# A minibinder against a Planctomycetia plasmid stabilization protein

A tyrosine stands on one helix of the target, a plasmid stabilization system protein from Planctomycetia, between a patch of leucines and alanines and a more polar surface. A helical minibinder of 92 residues was edited against this site. All structures and changes in binding came from computation, not experiment.

Target: MSFRLNVTNRARDDITRNASWWAENHSLDEALTWYDSVYDQLNELLAFPESHGLAAENDAFPYELREKLVGGKKRTYRAIFTIEGAEIRVLTIRRAAQRAITPDDA

Starting binder: DEKKIYKKIIAALISIFFYVLQEFRDEPDNEDGYKTEEEKEEKLEKFIKALEELLEIVEEADDEDEEEREALKKLIKKILKALKKRLEKRKQ

Backbone model:
């Protein structure tokens, strides 16, 4: 089975906002490195998406949520995604320290 | 506060830059992928030209906010370098 990656508008906005934070608080070079790393790590989902564990919020959702840690060592981010058939939908990118998401957030 | 105008421009430009990078990554939505890819490159080239014109305007500016103005110049130059590198890589 061949999977496809769908980075939702919410997740794209999260990436832009966090990359902007890196550029403003560190440097554009670091922001670009972070940005590229996140996308490389999201593309890694295409190989074995079910190998990534369930998100902590999974029991609060009516469908299965999984997560992958992305973004590197300085600040850990959670890429929260679901699998629907051949589609991997990345719902949001959040800092690991942020509050748990709810179905209304997705 | 007028001292914050350059900071607001810098923040806006950073957000626009990453939005442009996101559009450049998007796969074509329509059946005419050739047109869509060519249109994306044309839009990116127009954005680069607009940034070059903005840089000229900022370089000619003579105001009291020199530190912030220099920060904006540096940002524009870095954005231009990053965009041109990505455009050249894609054409290869």
């Amino acid at each position: 089975m061949s999977f496809r990656l769908n980075v939702t508008n919410r997740a794209r906005d999260d990436i832009t906002r966090n990359a902007s934070w890196w550029a403003e608080n560190h440097s554009l070079d670091e922001a670009l490195t972070w940005y590229d790393s996140v996308y490389d790590q999201l593309n890694e989902l295409l190989a074995f998406p079910e190998s990534h564990g369930l998100a902590a919020e999974n029991d609060a959702f009516p469908y299965e949520l999984r997560e992958k840690l992305v973004g590197g060592k300085k600040r850990t981010y959670r890429a929260i995604f679901t699998i629907e058939g051949a589609e991997i939908r990345v719902l949001t990118i959040r800092r690991a320290a942020q509050r748990a998401i709810t179905p209304d957030d997705a | 506060d007028e001292k914050k105008i350059y900071k607001k421009i810098i923040a806006a430009l950073i957000s626009i830059f990453f939005y442009v990078l996101q559009e450049f990554r998007d796969e074509p939505d329509n059946e005419d992928g050739y047109k869509t890819e060519e249109e994306k490159e044309e839009k990116l080239e127009k954005f680069i030209k607009a940034l070059e014109e903005l840089l000229e305007i900022v370089e000619e500016a003579d105001d009291e906010d020199e530190e912030e103005r220099e920060a904006l110049k540096k940002l524009i130059k870095k954005i231009l370098k990053a965009l041109k590198k990505r455009l050249e890589k894609r054409k290869q």

The binder's first helix initially supplied most contacts. Its Phe17 and Phe18 lay against the hydrophobic patch, and its Gln22 reached the target's Arg12, Tyr35 and Tyr39. From the third helix, binder Arg86 formed a salt bridge with target Asp36. Each variant was made from, and compared with, the best design so far, called the working design.

## The first helix and its neighbours

Phe18→Leu with Asp26→Tyr was predicted to be severely damaging. The binder's phenylalanine had contacted target Thr16, Ala19, Leu28, Ala31, Leu32 and Tyr35, whereas its Asp26 had no stable partner. The variant could not be placed reliably, so lost ring packing was only a plausible explanation.

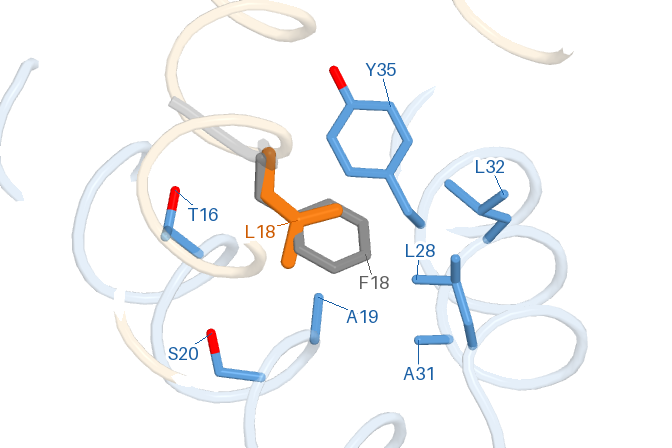
Phe18→Leu near target Thr16, Ala19, Leu28, Leu32 and Tyr35, with the old side chain gray, the new one orange and target residues blue. The close-ups each come from a single predicted structure, whose polar contacts are dashed; the discussion ignores those that don't recur across predictions.

Ala11→Glu, Gln22→Trp and Asp26→Ser were predicted to be tolerated together. Tryptophan gave up hydrogen bonds to target Tyr39 and the Arg12 backbone but added packing against target Val7 and Ile15. Binder Glu11 approached the like charge of target Glu24, while binder Tyr19 gained a hydrogen bond to target Asp13. Gains and losses may have cancelled, and the starting design was retained.

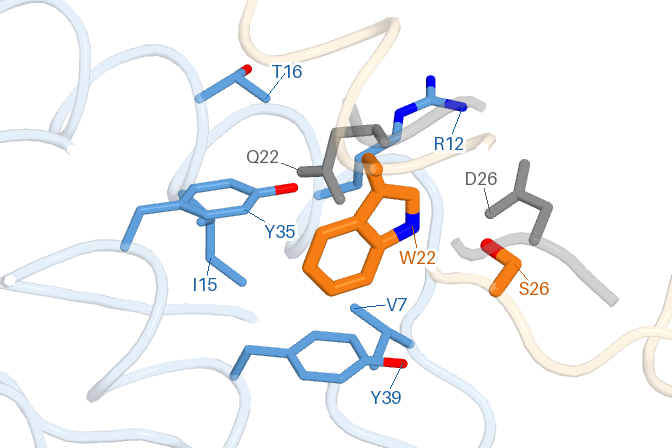
Gln22→Trp and Asp26→Ser near target Val7, Arg12, Ile15, Tyr35 and Tyr39.

The variant carrying Ser15→Tyr, Asp26→Gln and Lys78→Gln ranked higher and became the working design. Where serine had only grazed the surface, the longer tyrosine packed against target Thr16 and hydrogen-bonded to target Asp13. The glutamines at 26 and 78 merely brushed target Arg12 and Leu28, respectively. Tyrosine's reach may have helped, though no edit was tested alone.

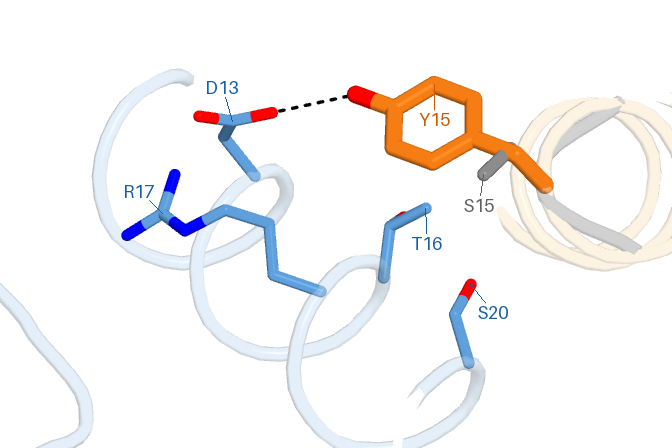
Ser15→Tyr near target Asp13, Thr16, Arg17 and Ser20.

Ala11→Lys and Ile14→Leu left predicted binding essentially unchanged and were not kept. Lysine reached target Glu24, which alanine had scarcely met, but formed no salt bridge. Leucine kept contact with target Ala23 and exchanged target Ser20 for Glu24, suggesting that this edge accepted either branched side chain.

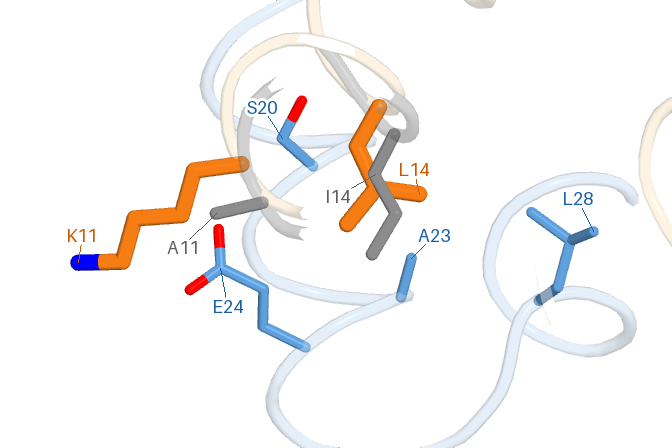
Ile14→Leu and Ala11→Lys near target Ser20, Ala23 and Glu24.

Combining Ile14→Leu with Tyr19→Ser and Leu21→Val was predicted to weaken binding. The previously tolerated leucine shifted as before, and binder position 19 remained marginal to target Thr16. Valine still packed against target Tyr35 but lacked the backbone hydrogen bond that binder Leu21 had made to it. The two smaller side chains were the likelier cause, and the variant was dropped.

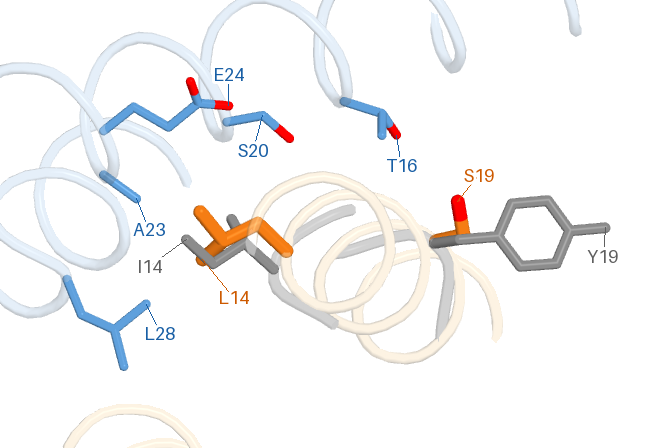
Ile14→Leu and Tyr19→Ser near target Thr16, Ser20, Ala23 and Glu24.

## The target's tyrosines and hydrophobic patch

For Gln22→Glu with Ile79→Met, the predicted effect was positive, and both edits were carried forward. Glutamate packed against target Arg12, Tyr35 and Tyr39 and hydrogen-bonded to both tyrosines, although glutamine's bonds to target Thr16 and the Arg12 backbone disappeared. A carboxylate is a good acceptor for tyrosine hydroxyls, which may explain the gain. Methionine hardly met target Leu28, but nearby binder Leu75 now packed against it.

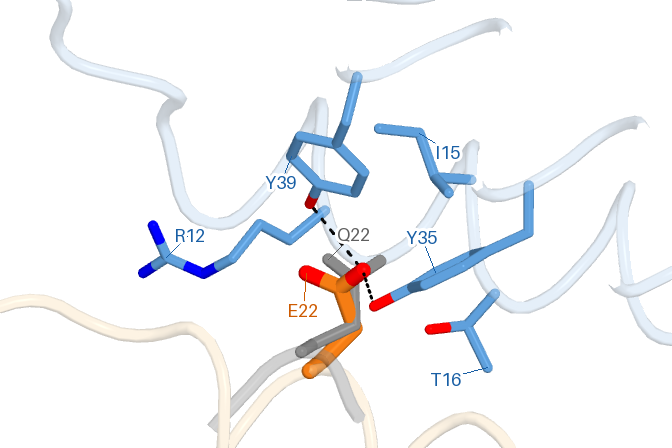
Gln22→Glu near target Arg12, Thr16, Tyr35 and Tyr39.

Ile14→Met with Phe18→Leu ranked far lower and was discarded. Methionine retained only target Ala23. Leucine contacted target Thr16, Ala19 and Ser20 but lost Leu28, Ala31, Leu32 and Tyr35, apparently because it could not span the patch as the flat ring had.

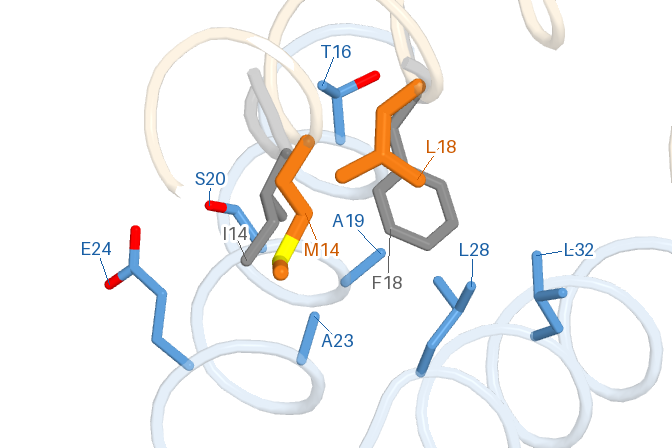
Phe18→Leu and Ile14→Met near target Thr16, Ala19, Ala23, Leu28 and Leu32.

Tyr15→His, Glu22→Ile and Arg25→Tyr were predicted to weaken binding sharply. Histidine loosened the contact with target Thr16. Isoleucine still packed near target Arg12 and Tyr35, but its side chain could not hydrogen-bond to either tyrosine. The new Tyr25 gave up arginine's salt bridge to target Asp36 and its packing on target Tyr39. These combined losses probably mattered, and the working design stood.

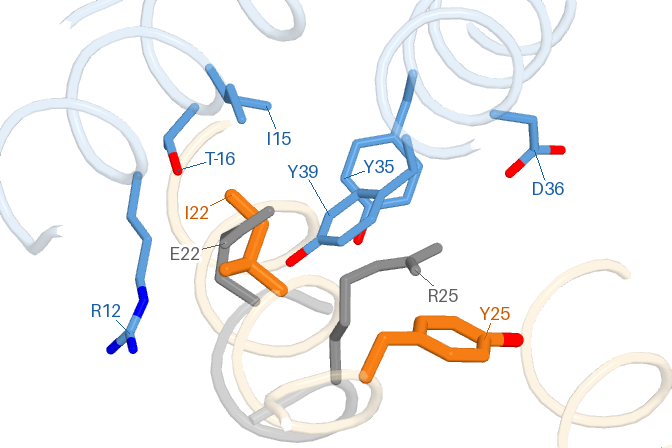
Glu22→Ile and Arg25→Tyr near target Arg12, Tyr35, Asp36 and Tyr39.

Asp29→Ile with Glu42→Ala had a neutral predicted effect and was not adopted. Neither binder position, one in the loop and one in the second helix, engaged the target consistently before or after.

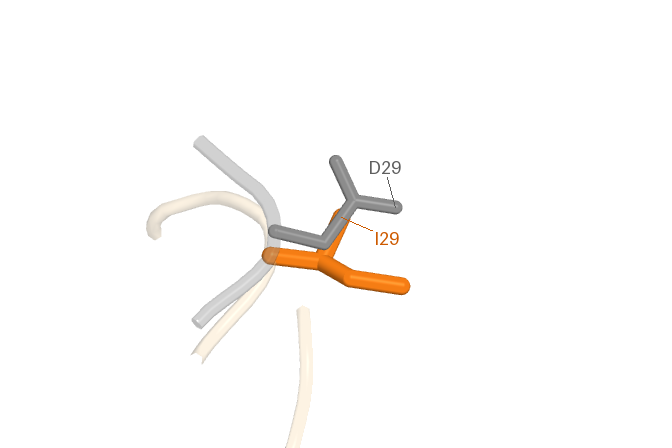
Asp29→Ile, with no target residue close enough to be drawn.

The predicted effect of Ala11→Gly with Phe18→Trp was strongly negative, so neither was retained. Tryptophan preserved most of the phenylalanine's contacts and hydrogen-bonded to target Ser20, but lost target Leu28, while binder Tyr15 slipped off target Thr16. The larger ring may have fitted poorly, though glycine, which made no lasting contact, could also have destabilized the helix.

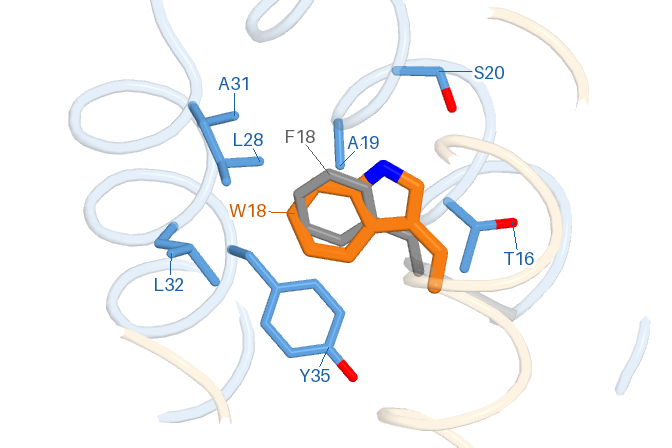
Phe18→Trp near target Ser20, Leu28, Ala31, Leu32 and Tyr35.

Phe18→Met with Arg86→Leu was predicted to be highly damaging and was set aside. Flexible methionine held only target Ala19, and leucine could not replace the salt bridge to target Asp36. Binder Leu21 and Glu22 also stopped packing against target Tyr35, suggesting that the disturbance spread along the helix.

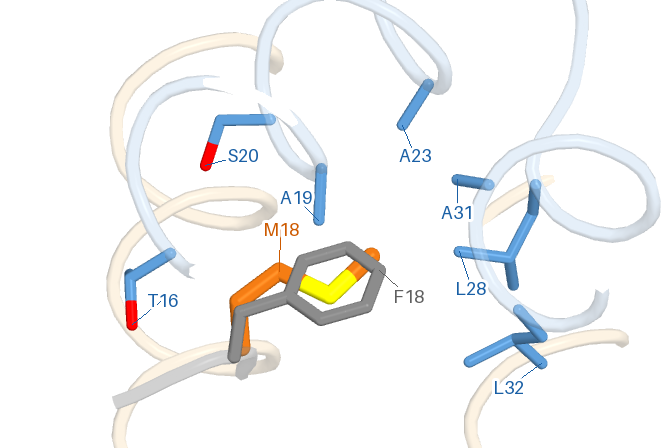
Phe18→Met near target Thr16, Ala19, Leu28, Ala31 and Leu32.

## The flanks of the interface

With Tyr15→Trp and Ala82→Asn, the design ranked about level, and neither edit was kept. Tryptophan extended beyond target Thr16 to Arg17 and Ser20 and hydrogen-bonded to target Glu24. Asparagine packed against target Leu32, which alanine had only skimmed. The contacts did not explain why this broader footprint brought no predicted gain.

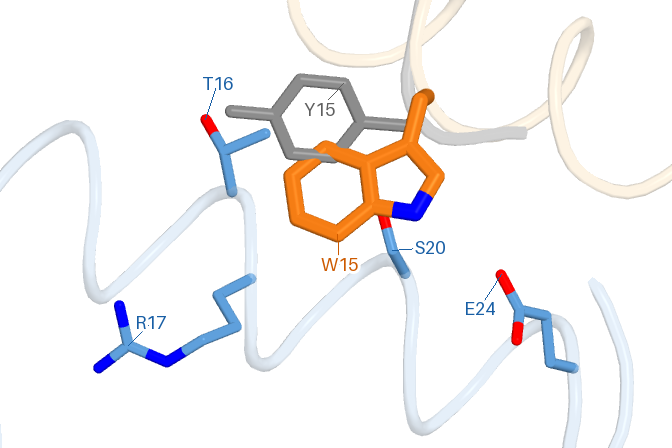
Tyr15→Trp near target Thr16, Arg17, Ser20 and Glu24.

Phe17→Met with Arg25→Leu ranked lower and was rejected. Methionine kept target Leu28 but lost Leu32, and leucine relinquished target Asp36 and Tyr39. Binder Phe18 also lost target Leu28, and binder Leu21 lost target Tyr35, so thinner hydrophobic packing was a plausible cause.

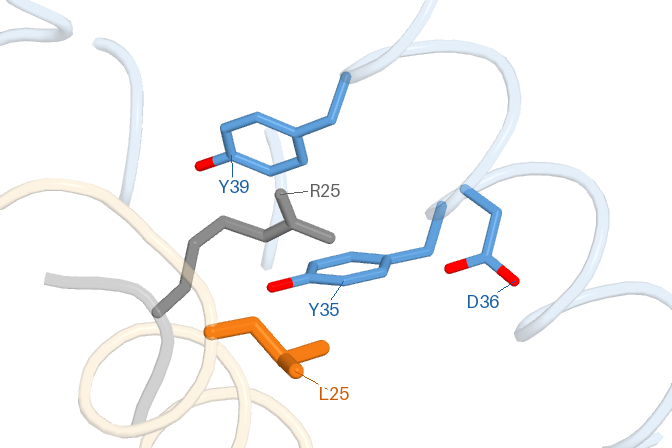
Arg25→Leu near target Tyr35, Asp36 and Tyr39.

Tyr15→Ile and Arg25→Gln were predicted to be tolerated, leaving the working design unchanged. Isoleucine made little contact, but binder Tyr19 now packed against target Thr16 and hydrogen-bonded to target Asp13. Glutamine stayed against target Tyr39 without the salt bridge to Asp36, implying that this bridge was dispensable.

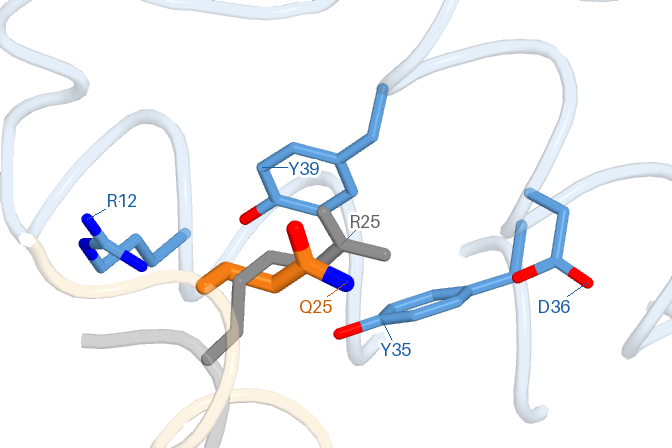
Arg25→Gln near target Arg12, Tyr35, Asp36 and Tyr39.

## The binder's loop and the adjoining helix

Arg25→Glu with Asn30→His was predicted to be advantageous, and both entered the working design. Glutamate replaced the salt bridge with a potentially repulsive approach to target Asp36, but hydrogen-bonded to target Tyr35, while binder Glu22 switched a bond from that tyrosine to target Thr16. Unlike asparagine, histidine reached the target's strand, hydrogen-bonding to Arg4 and packing against Asn6. Binder Gln26 also settled against target Tyr39. The newly engaged loop may have outweighed the charge mismatch.

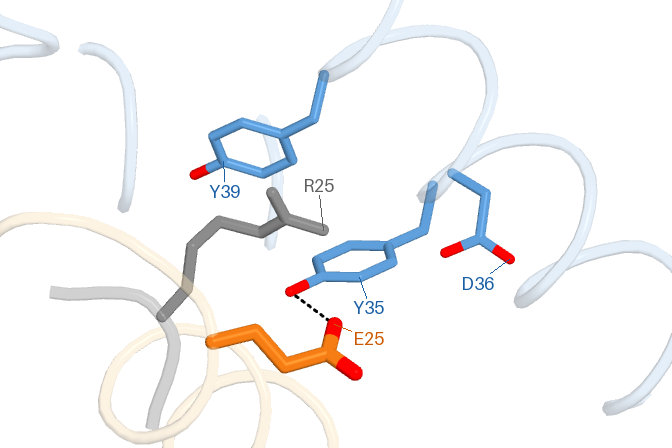
Arg25→Glu near target Tyr35, Asp36 and Tyr39.

Gln26→Glu with His30→Ser ranked much lower and was not kept. Position 26 lost its hydrogen bond to target Tyr35 and its packing against Tyr39, and the short serine reached neither target Arg4 nor Asn6. Binder Glu25 also released target Tyr35. A new salt bridge between binder Glu22 and target Arg12 apparently could not compensate.

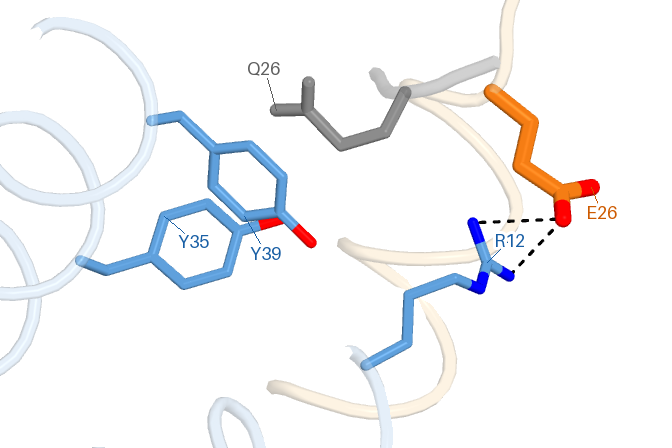
Gln26→Glu near target Arg12, Tyr35 and Tyr39.

Tyr15→Leu, Asp29→Ile and Leu54→Asn made little predicted difference and were not carried forward. Binder Asp29 had by now been packing against target Thr8 and Asn9 and hydrogen-bonding to the latter's backbone. Isoleucine traded that bond for added packing against target Val7 and Arg12. Binder Tyr19 again took over target Thr16 from position 15, perhaps offsetting the hydrogen bonds that binder Glu22 lost. Position 54 stayed clear of the target.

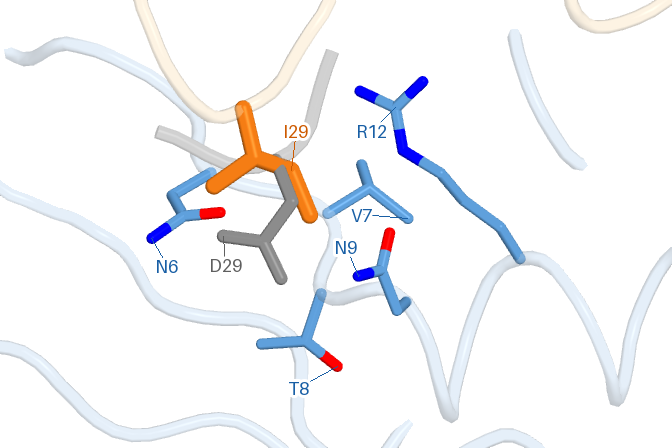
Asp29→Ile near target Val7, Thr8, Asn9 and Arg12.

Phe17→Ile, Phe18→Met and Glu22→Val were predicted to weaken binding greatly and were discarded. Isoleucine scarcely reached target Leu28, methionine again held only target Ala19, and valine lost the hydrogen bonds to target Thr16 and Tyr39. Hydrophobic and polar contacts were depleted together, so no single edit could be blamed.

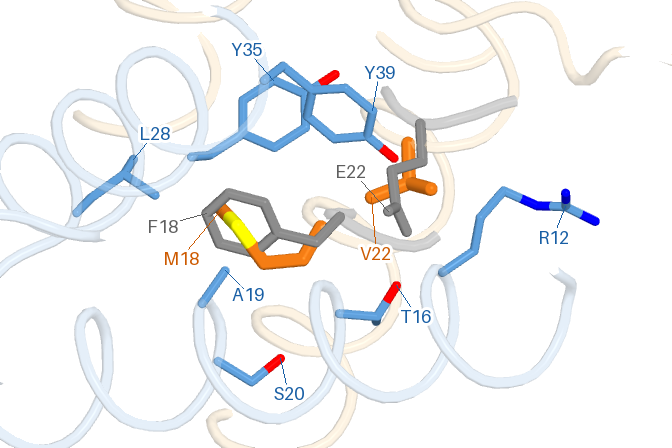
Phe18→Met and Glu22→Val near target Thr16, Ala19, Leu28, Tyr35 and Tyr39.

## What the target wants from a binder

The best design carried Ser15→Tyr, Gln22→Glu, Arg25→Glu, Asp26→Gln, Asn30→His, Lys78→Gln and Ile79→Met. It ranked far higher than the start, and its interface was predicted with confidence.

Final binder: DEKKIYKKIIAALIYIFFYVLEEFEQEPDHEDGYKTEEEKEEKLEKFIKALEELLEIVEEADDEDEEEREALKKLIKQMLKALKKRLEKRKQ

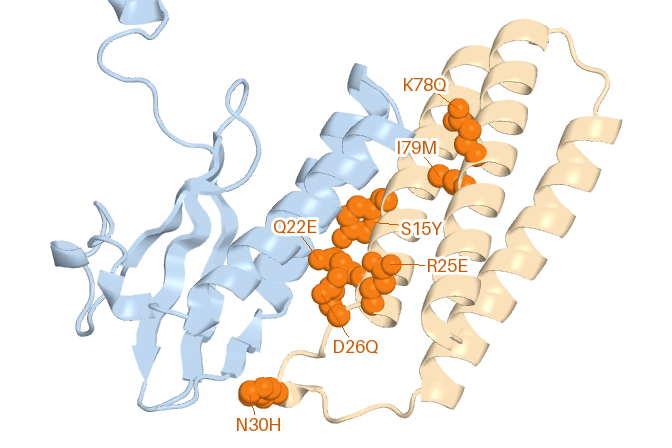
The final complex, with the target pale blue, the binder pale orange and side chains that differ from the start as orange spheres.

The predictions favored phenylalanine at binder position 18, spanning the target surface from Thr16 and Ala19 to Leu28, Leu32 and Tyr35. Every variant with leucine, methionine or tryptophan there ranked far lower, although each carried other edits. Binder Phe17 and Leu21 appeared to support this core, with isoleucine or leucine at 14 along its edge.

Around the target's tyrosines, the predictions favored hydrogen-bonding side chains: glutamate at binder positions 22 and 25, and glutamine at 26. Histidine at 30 extended the interface to target Arg4 and Asn6, and binder Arg86 retained the salt bridge to target Asp36. Binder positions 15 and 29 accepted varied side chains.

The changes to avoid, each seen only in combination, were replacing either phenylalanine, putting isoleucine or valine at 22, putting leucine or tyrosine at 25, and stripping the loop of its contacts at 26 and 30.